Researcher: The target is a Roadblock/LAMTOR2 domain-containing protein from Thermoprotei: MIQDKLYLNTWYRLYIPGDYVSEKATNVQVILDELRKINPDIEACSLISADGLPIVSVIPSGTDENKIAAMAAAIESVSERVINELQRGDLKQVYIEGTKGGVIVVNMGLDTALVVIMKPKAKLGLVLLDVRETIKKLLRLEFFSQST

The starting design is a 64-residue minibinder: PRRKPTREELRRYFLFRLEMHRARAGKKVRKARREGREGEIPALLREFEEDKRKIVERYERSLQ

Computed backbone of the complex, before any changes:
Amino acid sequence: MIQDKLYLNTWYRLYIPGDYVSEKATNVQVILDELRKINPDIEACSLISADGLPIVSVIPSGTDENKIAAMAAAIESVSERVINELQRGDLKQVYIEGTKGGVIVVNMGLDTALVVIMKPKAKLGLVLLDVRETIKKLLRLEFFSQST
Amino acid sequence: PRRKPTREELRRYFLFRLEMHRARAGKKVRKARREGREGEIPALLREFEEDKRKIVERYERSLQ
């Protein structure tokens, strides 16, 4: 516990953010970019944390990734509570339908969710299939793995 | 994979989270420099430190 906290703080203590490029961030971004290419009805997608921070985003210009992450985390938190209180198991996803398109928040475990913004004529079932396949790819990365 | 994560799985995940957070902040700082908005960098660094603290606090809570 104390050693883990010290390790994390030491790791961050001396780095200036402007000089850092992450191979892991690139790998996640490639997976998210492929989702958008495969399904043209997806306008944006973002990997977010339960504490309301974006992790990796593929969004068009003019979109505020910080606000998306904060709002999606709040929605997921309330939705998880509803599902748990009503004894419906674990939260799988939330779908929000607006007149100009929809938003899907899909739980990935480990305090992580994938947020997808979709066009008004997008077919929810098809979007969910592509999103679930993308999540399978993400879950194979070592930092999301819980299997072995 | 919805079972309670082990301490090692949590450590690995939160180290990844910190790495991603640093990478995102770096992109923002590089963009500000490229676009001649260096005056925004102190605010970007303050946001980075505040959000880093949230990530560390979340990690600590997950160990309880």

Where does it sit?

Modeller: Its first helix lies across the target's Lys24, Val28, Ile55, Phe143 and Phe144, while its second reaches the target's Tyr12, Pro17 and Leu53. All structures and outcomes here are computed, with the interface assessed in predicted models rather than measured. Each trial is compared with the template, the best design so far.

Researcher: The first trial changes Arg11 to Asp, in the first helix. The arginine only grazes the target's Asp4 and Tyr7. Is affinity likely to rise or fall?

Modeller: Probably neither. Asp11 puts a negative charge near the target's Asp4, but this position seems too peripheral for repulsion to matter.

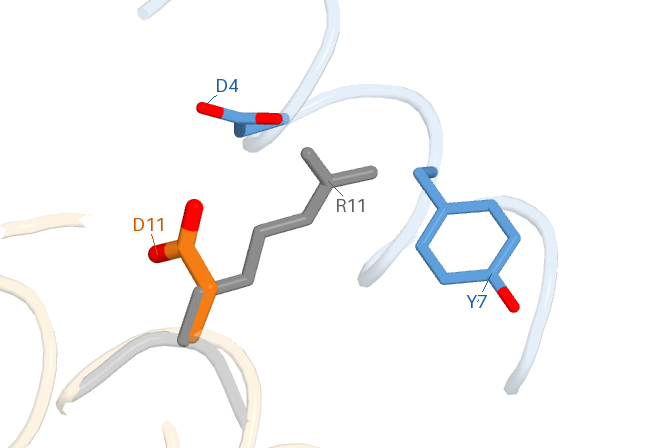
Arg11 to Asp near the target's Asp4 and Tyr7, with the old side chain gray, the new one orange and target residues blue. Here and below, any dashes link polar atoms that lie close in one sampled model; some don't hold up in repeat predictions, and the text doesn't count them.

Researcher: Next come Arg22 to Val and Lys27 to Thr, in the same helix. Arg22 rests on the target's Tyr15 and Tyr20, and Lys27 brushes its Gln29. Is stronger binding predicted?

Modeller: No, it appears comparable. Val22 packs against the target's Tyr12 instead, perhaps compensating, while Thr27 has no stable contact.

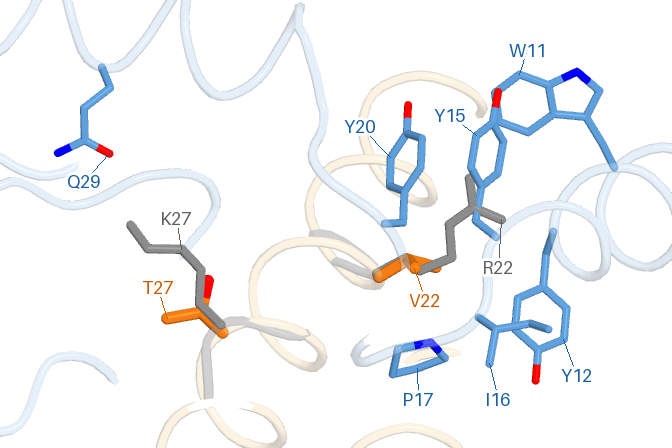
Arg22 to Val and Lys27 to Thr, with the target's Tyr12, Tyr15, Tyr20 and Gln29.

Researcher: His21, also in that helix, hardly reaches the target's Tyr12. Does His21 to Asn weaken the interaction?

Modeller: No, the predicted interaction tightens, and this becomes the template. Asn21 has no lasting target contact, so local contacts don't explain the gain. Farther away, the binder's Arg2 gains hydrogen bonds to the target's Gln146 and the backbone of Met108 and Phe144.

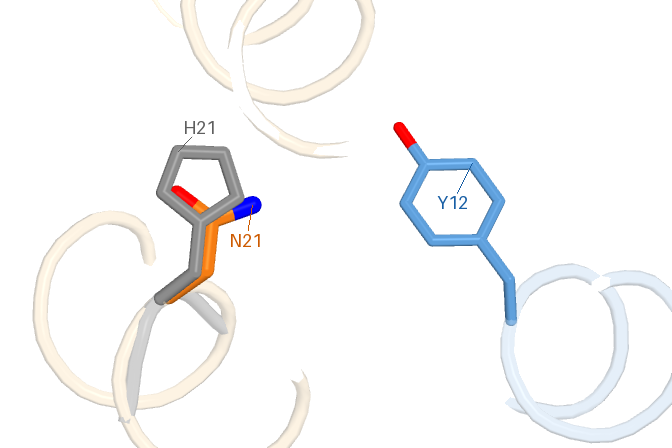
His21 to Asn beside the target's Tyr12.

Researcher: Now take Arg2 to Thr with Glu19 to Phe. Arg2 makes those bonds from the opening loop. Glu19, in the first helix, packs against the target's Trp11, hydrogen-bonds to Tyr20 and Ser22, and forms a salt bridge with Lys24. Is this an improvement?

Modeller: No, a large predicted regression. Thr2 loses contact, and Phe19 lies against the target's Tyr15, Ile16, Tyr20 and Val21. Nonpolar packing may be a poor replacement for the glutamate's polar bonds, though either substitution could contribute.

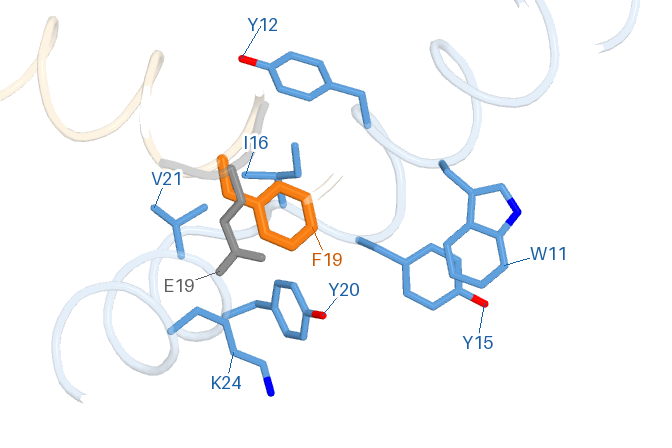
Glu19 to Phe among the target's Tyr15, Ile16, Tyr20, Val21 and Lys24.

Researcher: What affinity change is expected from Pro5 to Gln with Glu19 to Gln? Pro5, in the opening loop, touches the target's Leu110, and Glu19 has the contacts just described.

Modeller: A predicted decrease. Gln5 still touches Leu110. Gln19 hydrogen-bonds to the target's Lys24, but a neutral amide cannot form the salt bridge, and the bonds to Tyr20 and Ser22 disappear. That suggests the charge matters, although Pro5 changes too and the binder's Arg2 loses its hydrogen bonds.

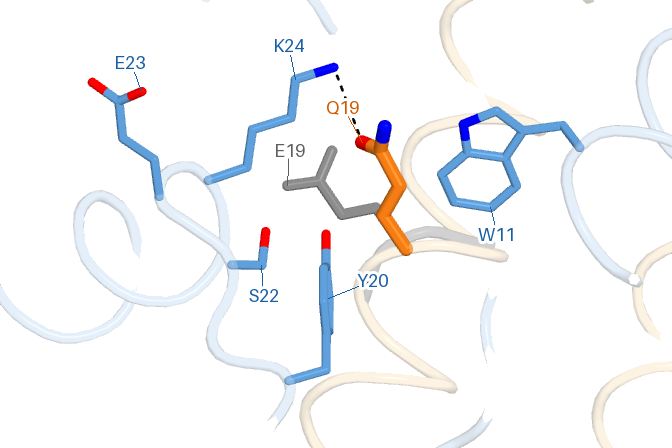
Glu19 to Gln with the target's Trp11, Tyr20, Ser22 and Lys24.

Researcher: Phe48, in the second helix, sits against the target's Tyr15 and Pro17. Is Phe48 to Tyr likely to gain or lose affinity?

Modeller: Affinity probably holds. Tyr48 keeps no consistent target contact, which suggests this packing contributes little.

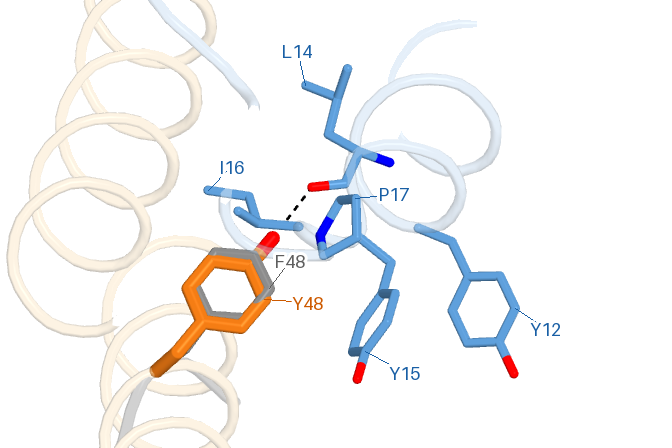
Phe48 to Tyr near the target's Tyr12, Tyr15 and Pro17.

Researcher: Suppose Phe48 to Tyr comes with Val29 to Ile. Val29, in the first helix, touches the target's Gly18. Is that pair predicted to bind more strongly?

Modeller: No, it looks much like the template. Ile29 keeps the Gly18 contact, and here Tyr48 reaches the target's Pro17. Both are conservative changes that seem to add nothing useful.

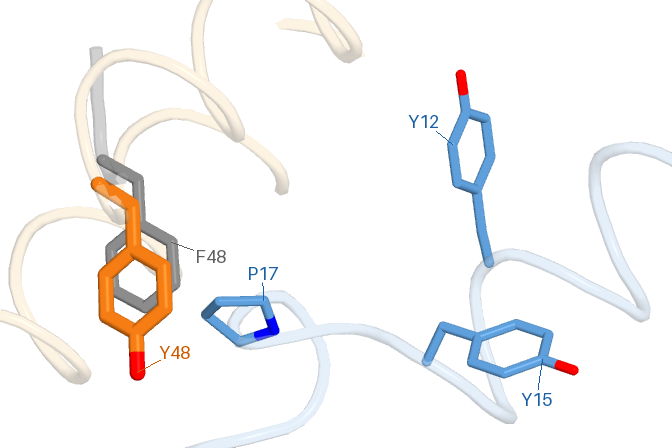
Phe48 to Tyr with the target's Tyr12, Tyr15 and Pro17.

Researcher: Does Val29 to His alone, at that same Gly18 contact, weaken the interaction?

Modeller: No, predicted binding is essentially unaffected. His29 also rests on the target's Gly18. Glycine has no side chain to fit around, which may be why valine, isoleucine and histidine all serve.

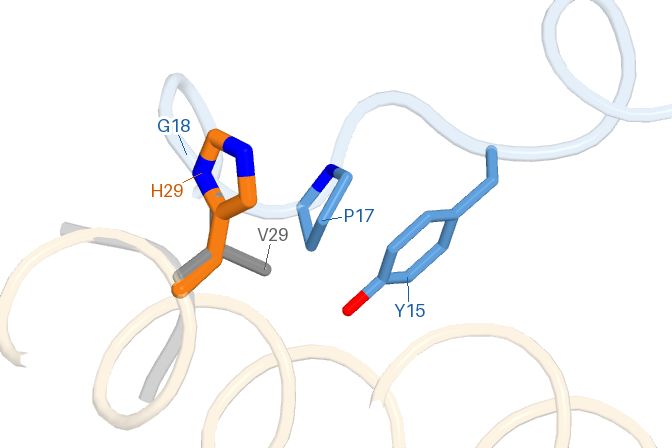
Val29 to His beside the target's Tyr15, Pro17 and Gly18.

Researcher: Consider Phe14 to Tyr in the first helix and Glu49 to Ala in the second. Phe14 skims the target's Asp111, and Glu49 has no regular partner on the target. Do they improve binding?

Modeller: Predicted binding is neither better nor worse. Tyr14 still only skims Asp111, and Ala49 stays out of contact, so both positions appear marginal.

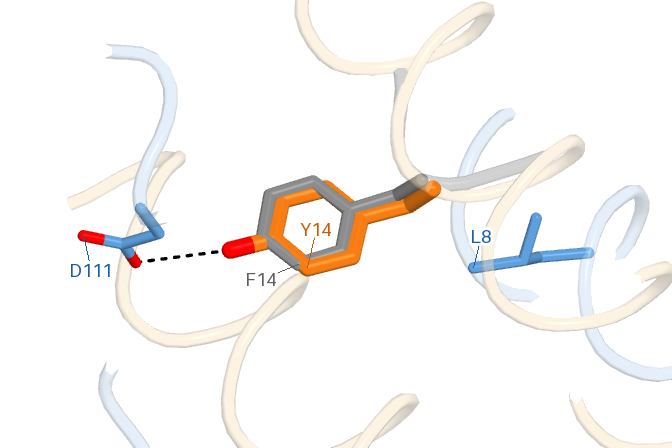
Phe14 to Tyr near the target's Leu8 and Asp111.

Researcher: Pro1, at the binder's tip, has no persistent target contact, and Arg7, early in the first helix, grazes the target's Met1. What change is expected from Pro1 to His with Arg7 to Val?

Modeller: None to speak of in the prediction. Neither new residue engages the target. The binder's Arg2 trades its bonds to the target's Phe144 and Gln146 for one to Asn107, suggesting that its partners are interchangeable.

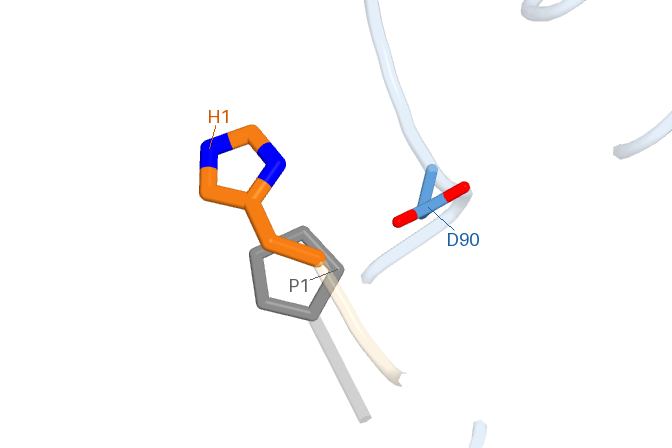
Pro1 to His with the target's Asp90.

Researcher: Lys52, in the second helix, lies against the target's Tyr12. Is Lys52 to Arg likely to raise or lower affinity?

Modeller: Likely neither. Arg52 keeps the charge but leaves Tyr12 and only brushes the target's Trp11, so the lysine's packing seems dispensable.

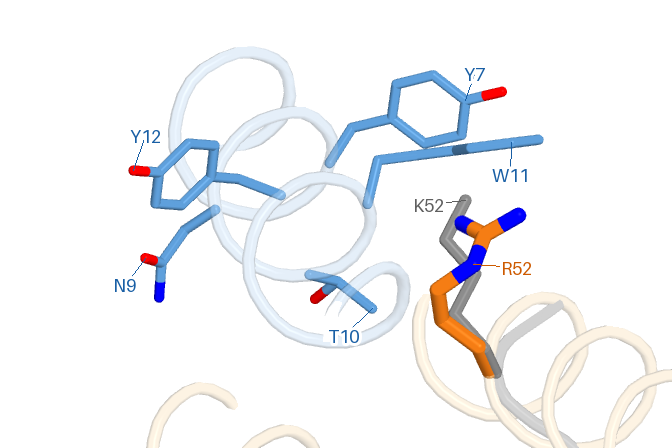
Lys52 to Arg near the target's Trp11 and Tyr12.

Researcher: Glu47, in the same helix, hydrogen-bonds to the target's Asn66. Is Glu47 to Asn predicted to bind more strongly?

Modeller: No, it appears comparable. The shorter Asn47 loses that bond. If the bond is exposed, water could replace it at little cost.

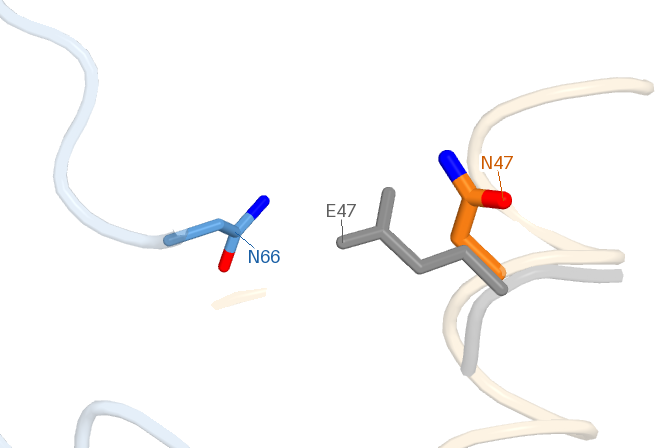
Glu47 to Asn beside the target's Asn66.

Researcher: Next are Met20 to Ala and Lys52 to Tyr. Met20, in the first helix, packs against the target's Lys24, Ala25, Ile55 and Val56, while Lys52 touches its Tyr12. Do they weaken the interaction?

Modeller: No, the modelled interaction tightens, and both enter the template. Ala20 only just reaches the target's Ala25 and Ile55, and Tyr52 packs against Tyr12. The binder's Arg12 gains a salt bridge to the target's Glu142 and Lys27 a hydrogen bond to its Gln29, while Arg2 loses the bonds it gained earlier. A smaller residue may let the helix settle, or aromatic packing may help; neither substitution is tried alone.

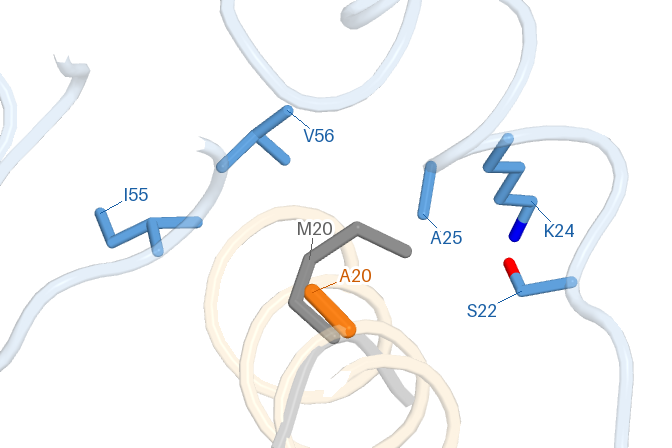
Met20 to Ala with the target's Lys24, Ala25, Ile55 and Val56.

Researcher: Take Arg17 to His with Arg24 to Thr, both in the first helix. Arg17 hydrogen-bonds to the target's Ser49 and packs on its Ile55. Arg24 bonds to the backbone of the target's Pro54 and forms a salt bridge with Glu65. Is that an improvement?

Modeller: No, a large predicted regression. His17 keeps only the Ile55 packing, and Thr24 scarcely reaches Ile55 and Glu65. The shorter side chains probably cannot span the distance to those polar partners, though their separate shares of the loss are unknown.

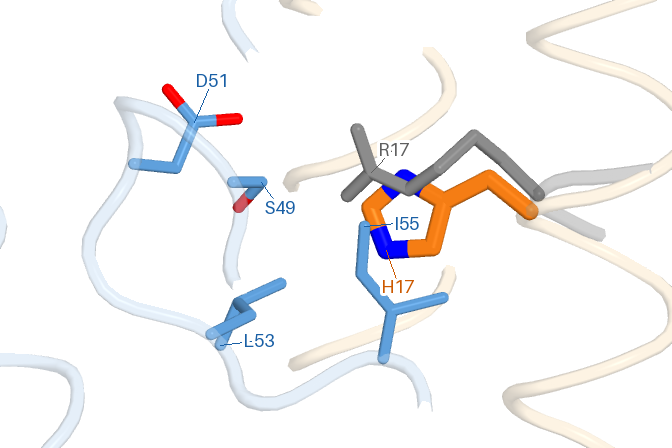
Arg17 to His with the target's Ser49, Asp51, Leu53 and Ile55.

Researcher: In the second helix, Leu45 touches the target's Pro17 and Asp51 its Leu53. What is expected from Leu45 to Tyr with Asp51 to Trp?

Modeller: A decrease in predicted affinity. Both rings keep those partners, but the binder's Arg12 loses its salt bridge to the target's Glu142, and Arg24 its bond to the target's Pro54. The added bulk may shift the binder.

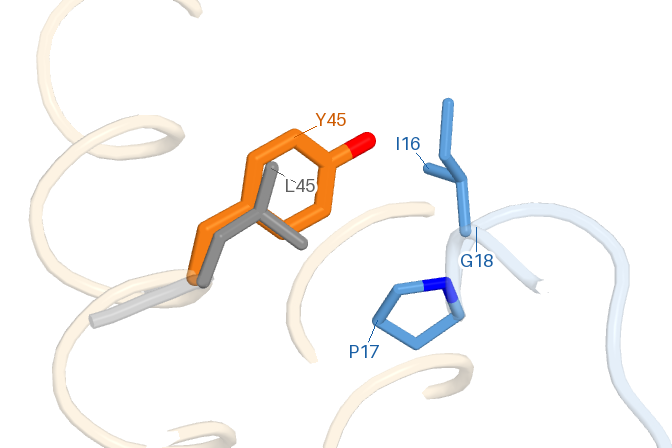
Leu45 to Tyr beside the target's Ile16, Pro17 and Gly18.

Researcher: Now try Glu19 to Tyr with Arg58 to Lys. Glu19 bonds to the target's Ser22 and Lys24, and Arg58, in the second helix, forms a salt bridge with its Asp111. Is affinity likely to rise or fall?

Modeller: It is predicted to fall sharply. The binder's placement is too uncertain to describe new contacts. Losing the glutamate's charge would fit the other trials at position 19, but Lys58 could also contribute.

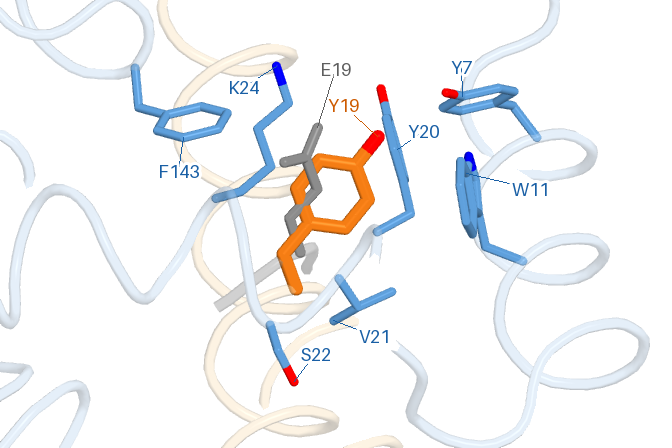
Glu19 to Tyr with the target's Trp11, Tyr20, Ser22 and Lys24.

Researcher: Which design is best overall?

Modeller: The one carrying His21 to Asn, Met20 to Ala and Lys52 to Tyr. It has a confidently modelled interface and far better predicted binding than the start: PRRKPTREELRRYFLFRLEANRARAGKKVRKARREGREGEIPALLREFEEDYRKIVERYERSLQ

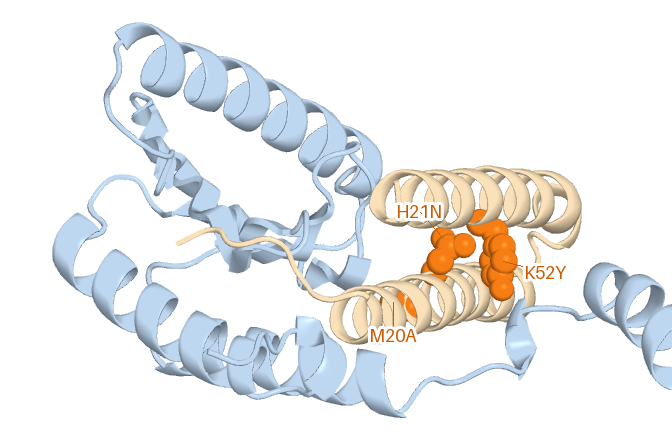
The whole final complex, with the target pale blue, the binder pale orange and side chains that differ from the start as orange spheres.

Researcher: So what does this target want from a binder?

Modeller: The predictions favor an acidic residue at binder position 19, facing the target's Ser22 and Lys24, and long arginines at 17 and 24, reaching its Ser49, Pro54 and Glu65. That evidence comes entirely from paired substitutions. The binder's aromatic Tyr13 and Phe16 cover the target's hydrophobic patch around Ile55, Leu110, Phe143 and Phe144, though neither is varied.

They also favor asparagine at binder position 21, and a small residue at 20 together with tyrosine at 52. Peripheral positions such as 11, 29 and 47 tolerate the changes tried. The predictions argue against replacing Glu19 with a neutral or aromatic residue, shortening both Arg17 and Arg24, or putting bulky rings at 45 and 51 together.